Side-chain replacements in a minibinder against a cyclin-dependent kinases regulatory subunit

The target was the cyclin-dependent kinases regulatory subunit from Ascomycota.

Target sequence: MATTAKNTAALVSSPPSRKNARSVRSLTDAERARLEEFAELIHYSPRYSDDSHEYRHVMLPKQMLKVIPKEYFDGDTGTLKILYEEEWRGLGITQSLGWEHYETHVPEPWILLFRRSK

Starting binder sequence: QTPRERAFFGRLRRGMLAEYRELRRRGGDEAARRVLDALGMSEDEFYRLVASASDPRFMRAFRAFFRVLIAIARQ

Predicted structure:
């Protein structure tokens, strides 16, 4: 039945949501230009860790949410979907390689949670 | 609370603590006091909240903390 995981299975593990890798949604030049105005207002947390990962959260200015493509949001929850690296870099988030956006269940829609293997 | 939920809230608490420590490092007692006053809590209450895995007030405090943090960071 459920656990379904996995056709898929691909990513592995888990997750019973099976048939839904979405395509990268690339930004238009106009969208990129409007988002660029916010880049210097993005807040990057210090890093914090557990035994297996480093973590960081990134906080977007609330006005920026109005110009992020609607396709980047989950219409049911109002939070962002898990974004691919091209997508969150296109928003203007600048950080080194290896970080992944990993969690959408967040306190506020303008906070993104990132992790990287240690 | 499930183990997965505990891990999730633990990460949010570590993030909140990391931000508070950096705020104190950069802005000293005054910056810390402004945040704590806006939250309506003492520093001891803040550390107790951050240490507690099961405090039901955590998400409200988390949201308030980050709103205040960003307001202060605006200079």
């Amino acid at each position: 039945m459920a656990t379904t995981a996995k056709n898929t299975a691909a990513l592995v593990s888990s997750p019973p949501s099976r048939k839904n890798a979405r395509s990268v949604r690339s930004l238009t030049d106009a969208e990129r230009a409007r988002l660029e105005e916010f880049a210097e207002l993005i807040h990057y947390s210090p890093r914090y860790s557990d035994d297996s990962h480093e973590y960081r959260h990134v906080m977007l200015p609330k006005q920026m949410l109005k110009v992020i493509p609607k396709e980047y949001f989950d219409g049911d929850t109002g939070t962002l979907k898990i974004l691919y690296e091209e997508e969150w870099r296109g928003l203007g988030i600048t950080q080194s390689l290896g970080w992944e956006h990993y969690e959408t269940h967040v306190p506020e829609p303008w906070i993104l949670l990132f992790r990287r293997s240690k | 609370q499930t183990p997965r939920e505990r891990a999730f809230f633990g990460r949010l608490r570590r993030g909140m603590l990391a931000e508070y420590r950096e705020l104190r490092r950069r802005g000293g007692d005054e910056a810390a006091r402004r945040v704590l006053d806006a939250l309506g809590m003492s520093e001891d209450e803040f550390y107790r909240l951050v240490a507690s895995a099961s405090d039901p007030r955590f998400m409200r405090a988390f949201r308030a903390f980050f709103r205040v943090l960003i307001a202060i960071a605006r200079q």

All structures and outcomes described here were predicted by computation, and none was measured in an experiment.

1. The predicted effect of p.Gly15Phe on binding was strongly detrimental. In the starting design, which served as parent, Gly15 on helix 1 only grazed target Tyr48 and His57. With phenylalanine there, the binder could not be placed reliably. The helix probably lay too close to those target rings to admit a bulky side chain.

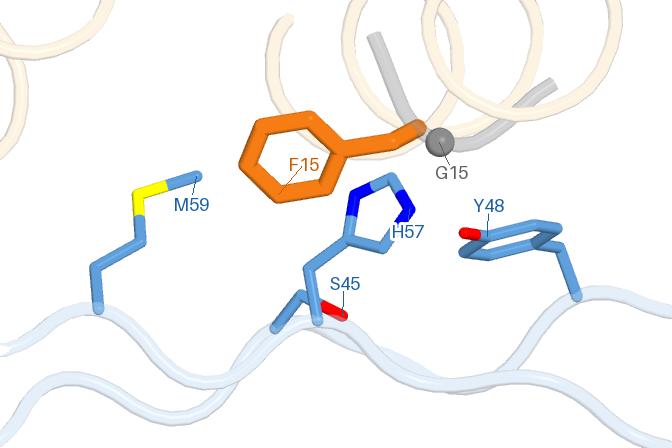
The p.Gly15Phe site, with the old residue in gray, the new one in orange, and target Ser45, Tyr48, His57 and Met59 in blue. Dashes in these pictures mark polar contacts in a single prediction; the discussion ignores those that don't recur across predictions.

2. Under p.Arg11Lys, p.Gly15Phe, p.Glu22Leu and p.Met59Trp, predicted affinity fell steeply. In the parent, Arg11 lay against target Tyr55 and hydrogen-bonded to Tyr102, Glu22 rested on target Pro46, and the binder's Met59, on helix 4, met target Pro107. No dependable complex emerged. Phe15 had been damaging alone, so this mutant said little about its companions.

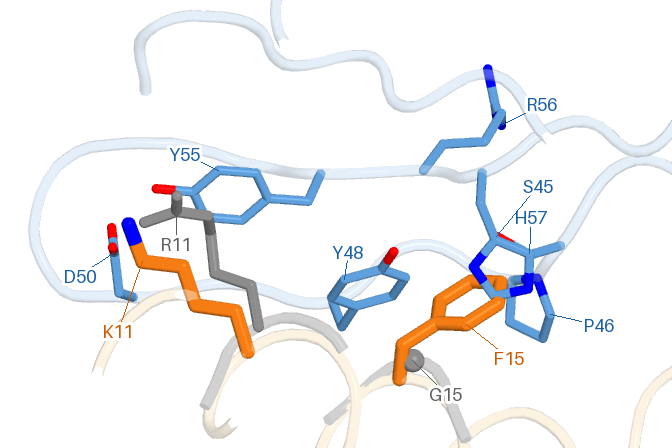
The p.Arg11Lys and p.Gly15Phe replacements, superposed on the parent's pose near target Tyr48, Asp50, Tyr55 and His57.

3. The modelled grip of the p.Glu22Ser mutant neither tightened nor loosened appreciably, and the parent was kept. Glu22 on helix 1 had leaned on target Pro46, which the shorter serine scarcely reached. That contact apparently contributed little.

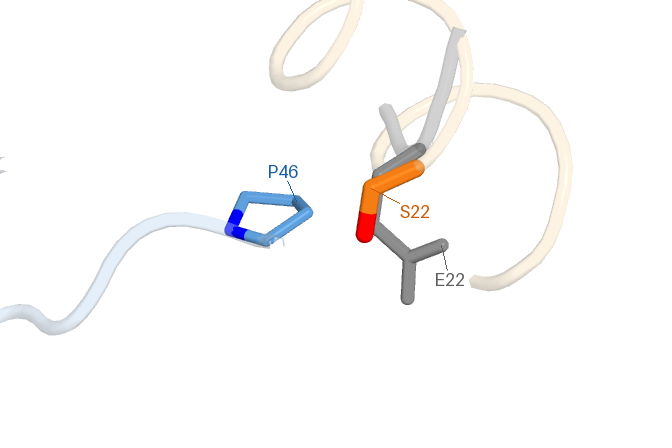
The p.Glu22Ser replacement beside target Pro46.

4. Together, p.Glu19Asn, p.Phe62Tyr, p.Arg63Gln and p.Ile70Asn were highly detrimental to predicted binding. Glu19 on helix 1 had hydrogen-bonded to target His43 and His57. On helix 4, Phe62 had touched target Pro107, Arg63 had paired with target Glu108, and Ile70 had covered target His43 and Met59. The mutant's placement was uncertain. Lost charge, shorter reach and reduced nonpolar surface were all plausible causes, but could not be separated.

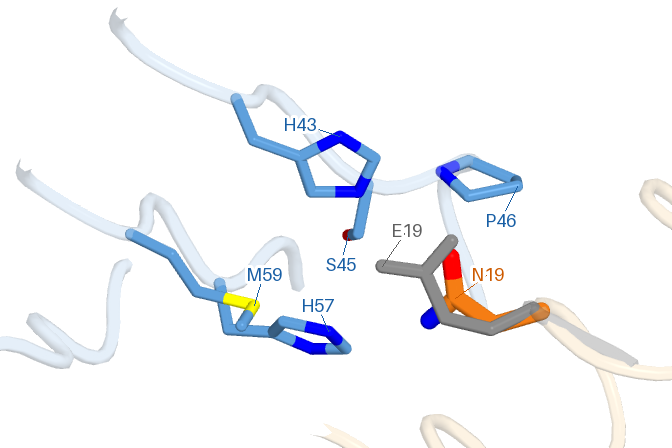
The p.Glu19Asn replacement, overlaid on the parent's pose near target His43, Ser45, Pro46 and His57.

5. With p.Phe9Tyr, p.Gly10Ala, p.Ala64Ile and p.Ala73Glu, computed affinity moved upward, and this mutant became the parent. None of the original residues had made a steady target contact. Tyr9 now lay against target His105 and hydrogen-bonded to it, Glu73 brushed target His43, and Ala10 and Ile64 still made no lasting contact. The binder also shifted: its Glu5 reached target His105, and its Phe8 traded target Glu103 for Thr104 and Ile111. Packing was lost between binder Arg11 and target Tyr102, and between binder Met59 and target Pro107. The new hydroxyl may have helped, as may alanine's greater preference for a helix, but no replacement was tested alone.

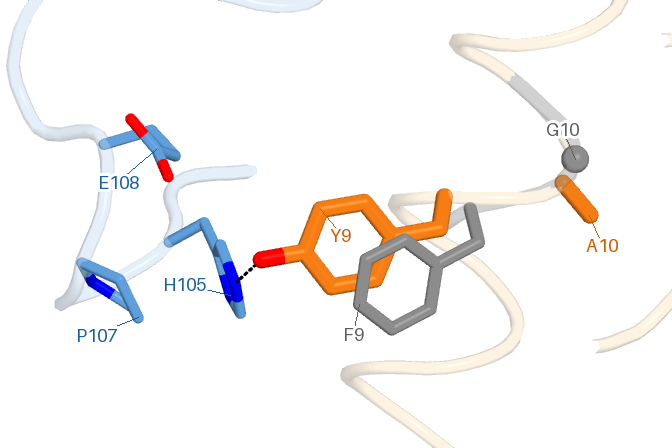
The p.Phe9Tyr and p.Gly10Ala replacements near target His105, Pro107 and Glu108, with the old binder superposed on the new pose.

6. The expected hold of the p.Arg63Tyr mutant on the target was about the same as the parent's, so arginine stayed. Arg63 had formed a salt bridge with target Glu108 while sitting near the positive charge of target Lys62. Tyrosine hydrogen-bonded to that glutamate instead and lay against target Trp110. New packing and relief from repulsion may have offset the lost ion pair.

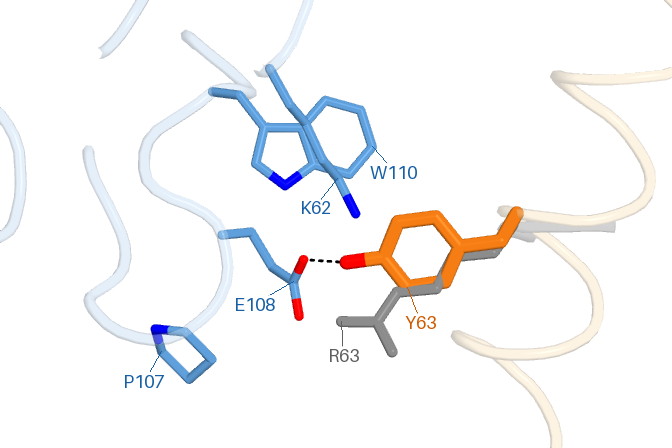
The p.Arg63Tyr replacement among target Lys62, Pro107, Glu108 and Trp110.

7. The combined effect of p.Arg4Gln, p.Glu19Ala, p.Glu22Asp and p.Phe62Leu on modelled binding was severely unfavorable. In the parent, Arg4 formed a salt bridge with target Glu103, Glu19 bridged target His43 and His57, Glu22 touched target Pro46, and Phe62 sat on target Met59 and Trp110. The mutant had no well-defined position. Alanine could not have kept the histidine bonds, nor glutamine the ion pair, and either loss may have mattered.

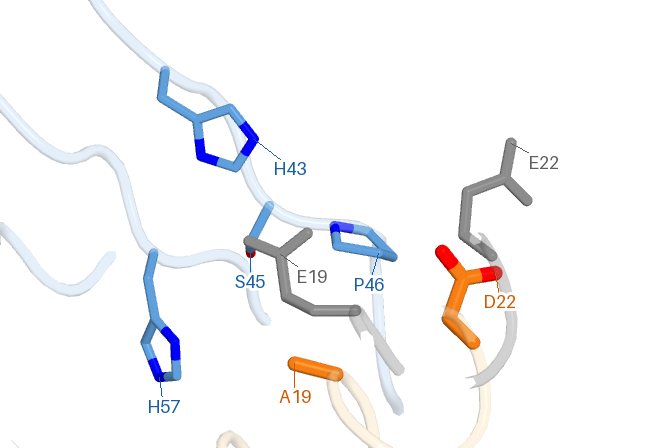
The p.Glu19Ala and p.Glu22Asp replacements with target His43, Ser45, Pro46 and His57.

8. Under p.Leu69Ile, predicted affinity moved downward. Leu69 on helix 4 had rested against target His43, whereas isoleucine hardly reached it. Binder Phe62 gained contact with target His57, but binder Glu19 lost its packing against both histidines and its hydrogen bond to His57. Branching nearer the backbone seemed to disturb the neighboring polar network.

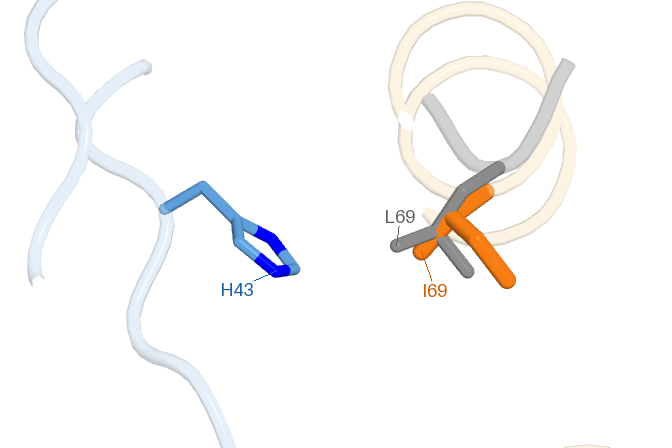
The p.Leu69Ile replacement next to target His43.

9. The computed grip of the p.Phe62Met mutant tightened, and it became the parent. Phe62 had lain against target Met59 and Trp110, while methionine settled against target Glu108. Binder Ile70 gained contact with target Met59, binder Phe8 exchanged target Ile111 for Glu103, and binder Phe66 left target His43. Binder Arg63 also no longer sat close to target Lys62. A flexible chain in place of a rigid ring perhaps let helix 4 seat more comfortably.

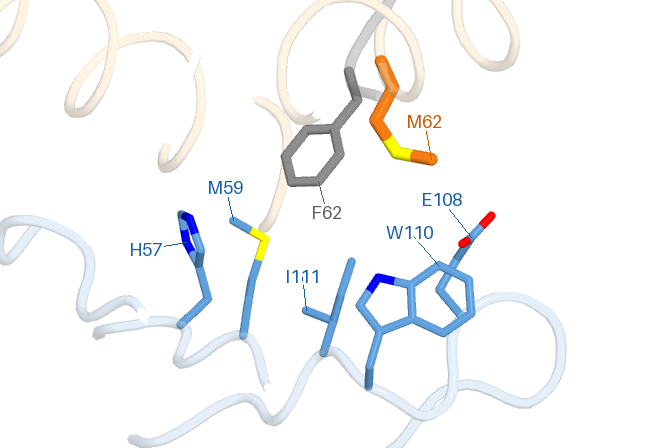
The p.Phe62Met replacement with target His57, Met59, Glu108, Trp110 and Ile111.

10. The effect of p.Phe66Tyr on binding was predicted to be very detrimental. Phe66 on helix 4 had packed against target His57 and Met59. Tyrosine kept those contacts and added a hydrogen bond to His57, but binder Ile70 lost its contact with target Met59. The cost of burying a hydroxyl may have outweighed the new bond, although the contacts did not fully explain so large a drop.

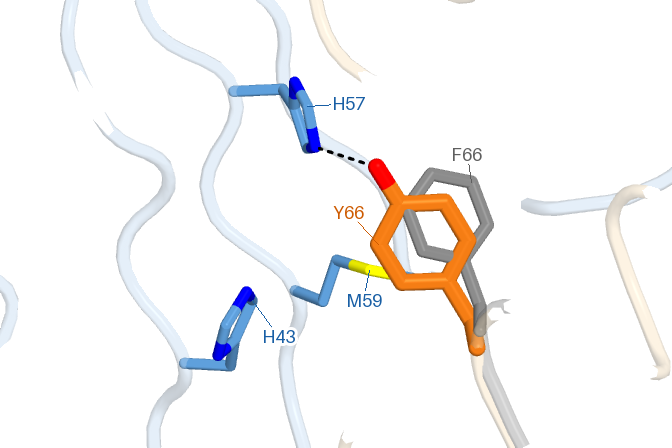
The p.Phe66Tyr replacement facing target His43, His57 and Met59.

11. With p.Arg11Lys, p.Ala18Arg, p.Glu19Lys and p.Glu73Asp, expected affinity dropped sharply. The parent's Arg11 paired with target Asp50 and hydrogen-bonded to target Tyr55 and Tyr102, while its Ala18 touched target Tyr48. Its Glu19 and Glu73 both hydrogen-bonded to target His43. No reliable arrangement was found for the mutant. Charge reversal at position 19 was one suspect, and lysine would also struggle to reproduce arginine's spread of hydrogen bonds.

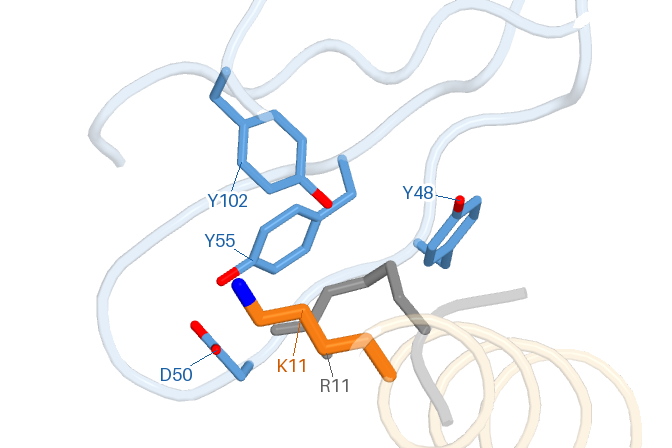
The p.Arg11Lys replacement among target Tyr48, Asp50, Tyr55 and Tyr102.

12. The modelled grip of the p.Met59Arg mutant was essentially unchanged, and the parent was retained. The binder's Met59 had only skimmed target Glu108. Arginine formed a salt bridge with it and lay against target Pro107, while binder Tyr9 gained a hydrogen bond to the same glutamate and binder Phe66 reached target Ile111. Desolvating and ordering a long charged side chain may have cancelled these gains.

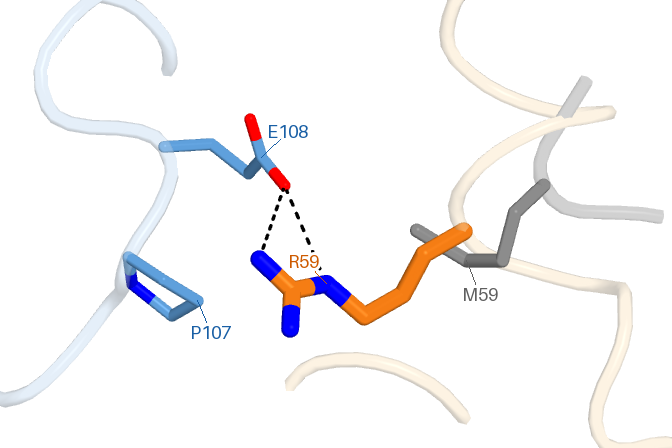
The binder's p.Met59Arg replacement beside target Pro107 and Glu108.

13. The computed effect of p.Leu12Ser, p.Ala18Tyr, p.Glu19Gln and p.Glu22Leu, all on helix 1, was strongly detrimental to binding. Leu12 had nestled against target His57 and Ile111, Ala18 against target Tyr48, and Glu22 against target Pro46, with Glu19 bonded to the target histidines. The mutant could not be positioned with confidence. Serine removed nonpolar bulk and tyrosine may have crowded the interface, but neither could be singled out.

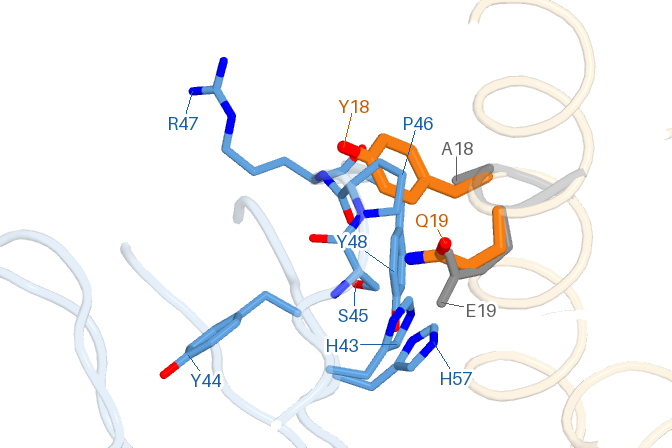
The p.Glu19Gln and p.Ala18Tyr replacements, overlaid on the parent's pose near target His43, Pro46, Tyr48 and His57.

14. Under p.Leu12Val, p.Gly15Ser, p.Arg63Gly and p.Glu73Asp, predicted affinity fell far below the parent's. No trustworthy complex was obtained. The replacements shortened the side chains that had reached from Leu12 to target Ile111 and from Glu73 to target His43, and removed the one pairing Arg63 with target Glu108. Serine also added bulk where Gly15 had approached target Tyr48, and the new glycine may have destabilized helix 4.

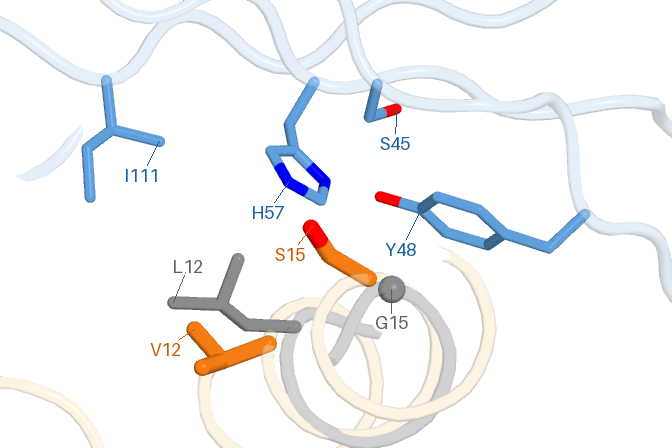
The p.Leu12Val and p.Gly15Ser replacements, superposed on the parent's pose with target Ser45, Tyr48, His57 and Ile111.

15. The expected grip of the mutant carrying p.Tyr9Ile, p.Arg24Ala, p.Val35Ile and p.Ala53Gly loosened greatly. Its binding mode was unresolved. Of the original residues, only Tyr9 had steadily engaged the target, through packing and a hydrogen bond at His105. Isoleucine could not supply that bond, although the other changes, in helix 1, helix 2 and a loop, might have affected the binder's own fold.

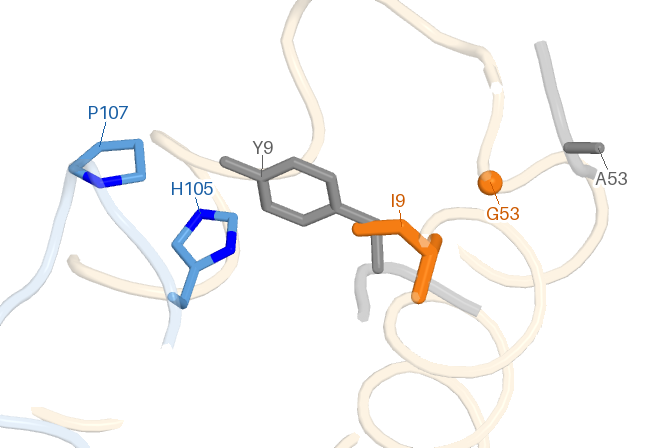
The p.Tyr9Ile and p.Ala53Gly replacements, shown with target His105 and Pro107.

16. The predicted effect of p.Arg4Asn on binding was severely detrimental. Arg4, near the start of helix 1, had lain along target Glu103 and formed a salt bridge with it. With the short, neutral asparagine, the binder had no convincing placement. This single replacement suggested that the ion pair anchored that end of the helix, though asparagine's weak helical preference may have contributed.

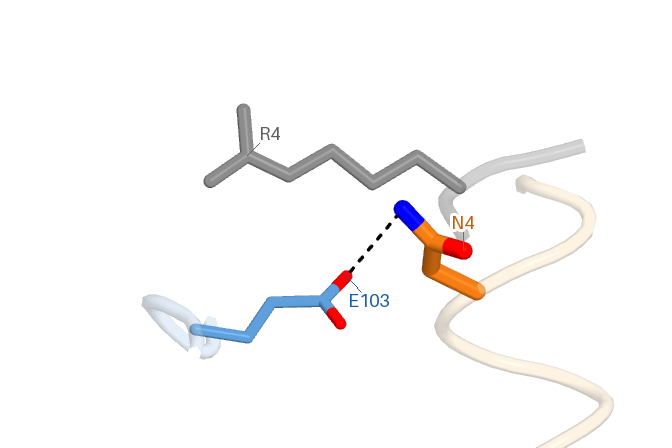
The p.Arg4Asn replacement opposite target Glu103.

17. With p.Tyr9Met, p.Gly15Asp, p.Glu19Arg and p.Phe66Tyr, modelled affinity moved steeply downward. In the parent, Tyr9 bonded to target His105, while Gly15, Glu19 and Phe66 all bordered target His57. The mutant's orientation remained uncertain. Tyr66 had already been harmful alone, and added bulk and altered charge around the same histidine probably did not help.

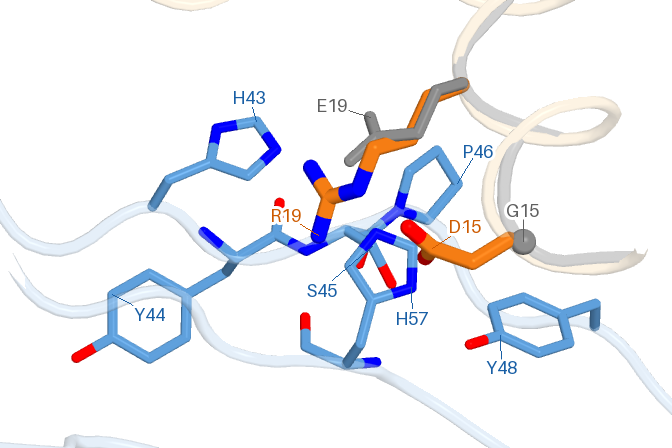
The p.Glu19Arg and p.Gly15Asp replacements, laid over the parent's pose near target His43, Ser45, Tyr48 and His57.

18. The computed hold of the mutant with p.Arg4Pro, p.Arg14Lys, p.Arg63Met and p.Ile70Gln weakened drastically. Arg4 and Arg63 had paired with target Glu103 and Glu108, Arg14 had hydrogen-bonded to the backbone of target Ser49, and Ile70 had covered target His43 and Met59. No secure fit emerged. Losing Arg4 might have sufficed, given the asparagine result, so the cost of the others stayed unknown.

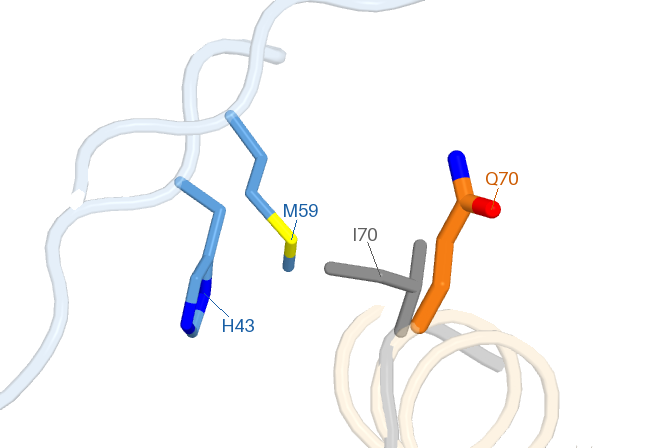
The p.Ile70Gln replacement, overlaid on the parent's pose beside target His43 and Met59.

The best design was mutant 9, which carried p.Phe9Tyr, p.Gly10Ala, p.Phe62Met, p.Ala64Ile and p.Ala73Glu. Its predicted binding was far better than the starting design's, and its interface was modelled with confidence.

Final binder sequence: QTPRERAFYARLRRGMLAEYRELRRRGGDEAARRVLDALGMSEDEFYRLVASASDPRFMRAMRIFFRVLIAIERQ

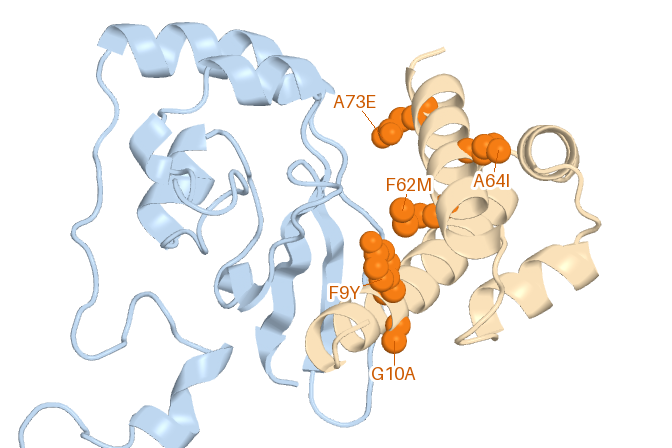
The whole final complex, with the target in pale blue, the binder in pale orange, and side chains that differ from the start as orange spheres.

On helix 1, the predictions favored arginine at position 4, within reach of target Glu103, and glycine at 15, where the helix passed target Tyr48 and His57. Single replacements supported both. The best design also placed aromatic Phe8 and Tyr9 at target His105, nonpolar Leu12 on target Ile111, Arg11 and Arg14 around target Tyr48, and the Glu19 carboxylate between target His43 and His57. These preferences were less certain, resting on modelled contacts or combined replacements.

On helix 4, the predictions favored nonpolar side chains of particular shapes: methionine over phenylalanine at 62, phenylalanine over tyrosine at 66, and leucine over isoleucine at 69. Binder Ile70 covered target His43 and Met59, with Glu73 and Arg74 hydrogen-bonding to target His43 and the Leu41 backbone, respectively. Binder positions 22, 59 and 63 each tolerated the replacement tried there alone. The predictions argued against bulk at 15, a short neutral residue at 4, a hydroxyl at 66 and combinations that removed Glu19, and an added hydrogen bond or salt bridge did not by itself ensure better predicted binding.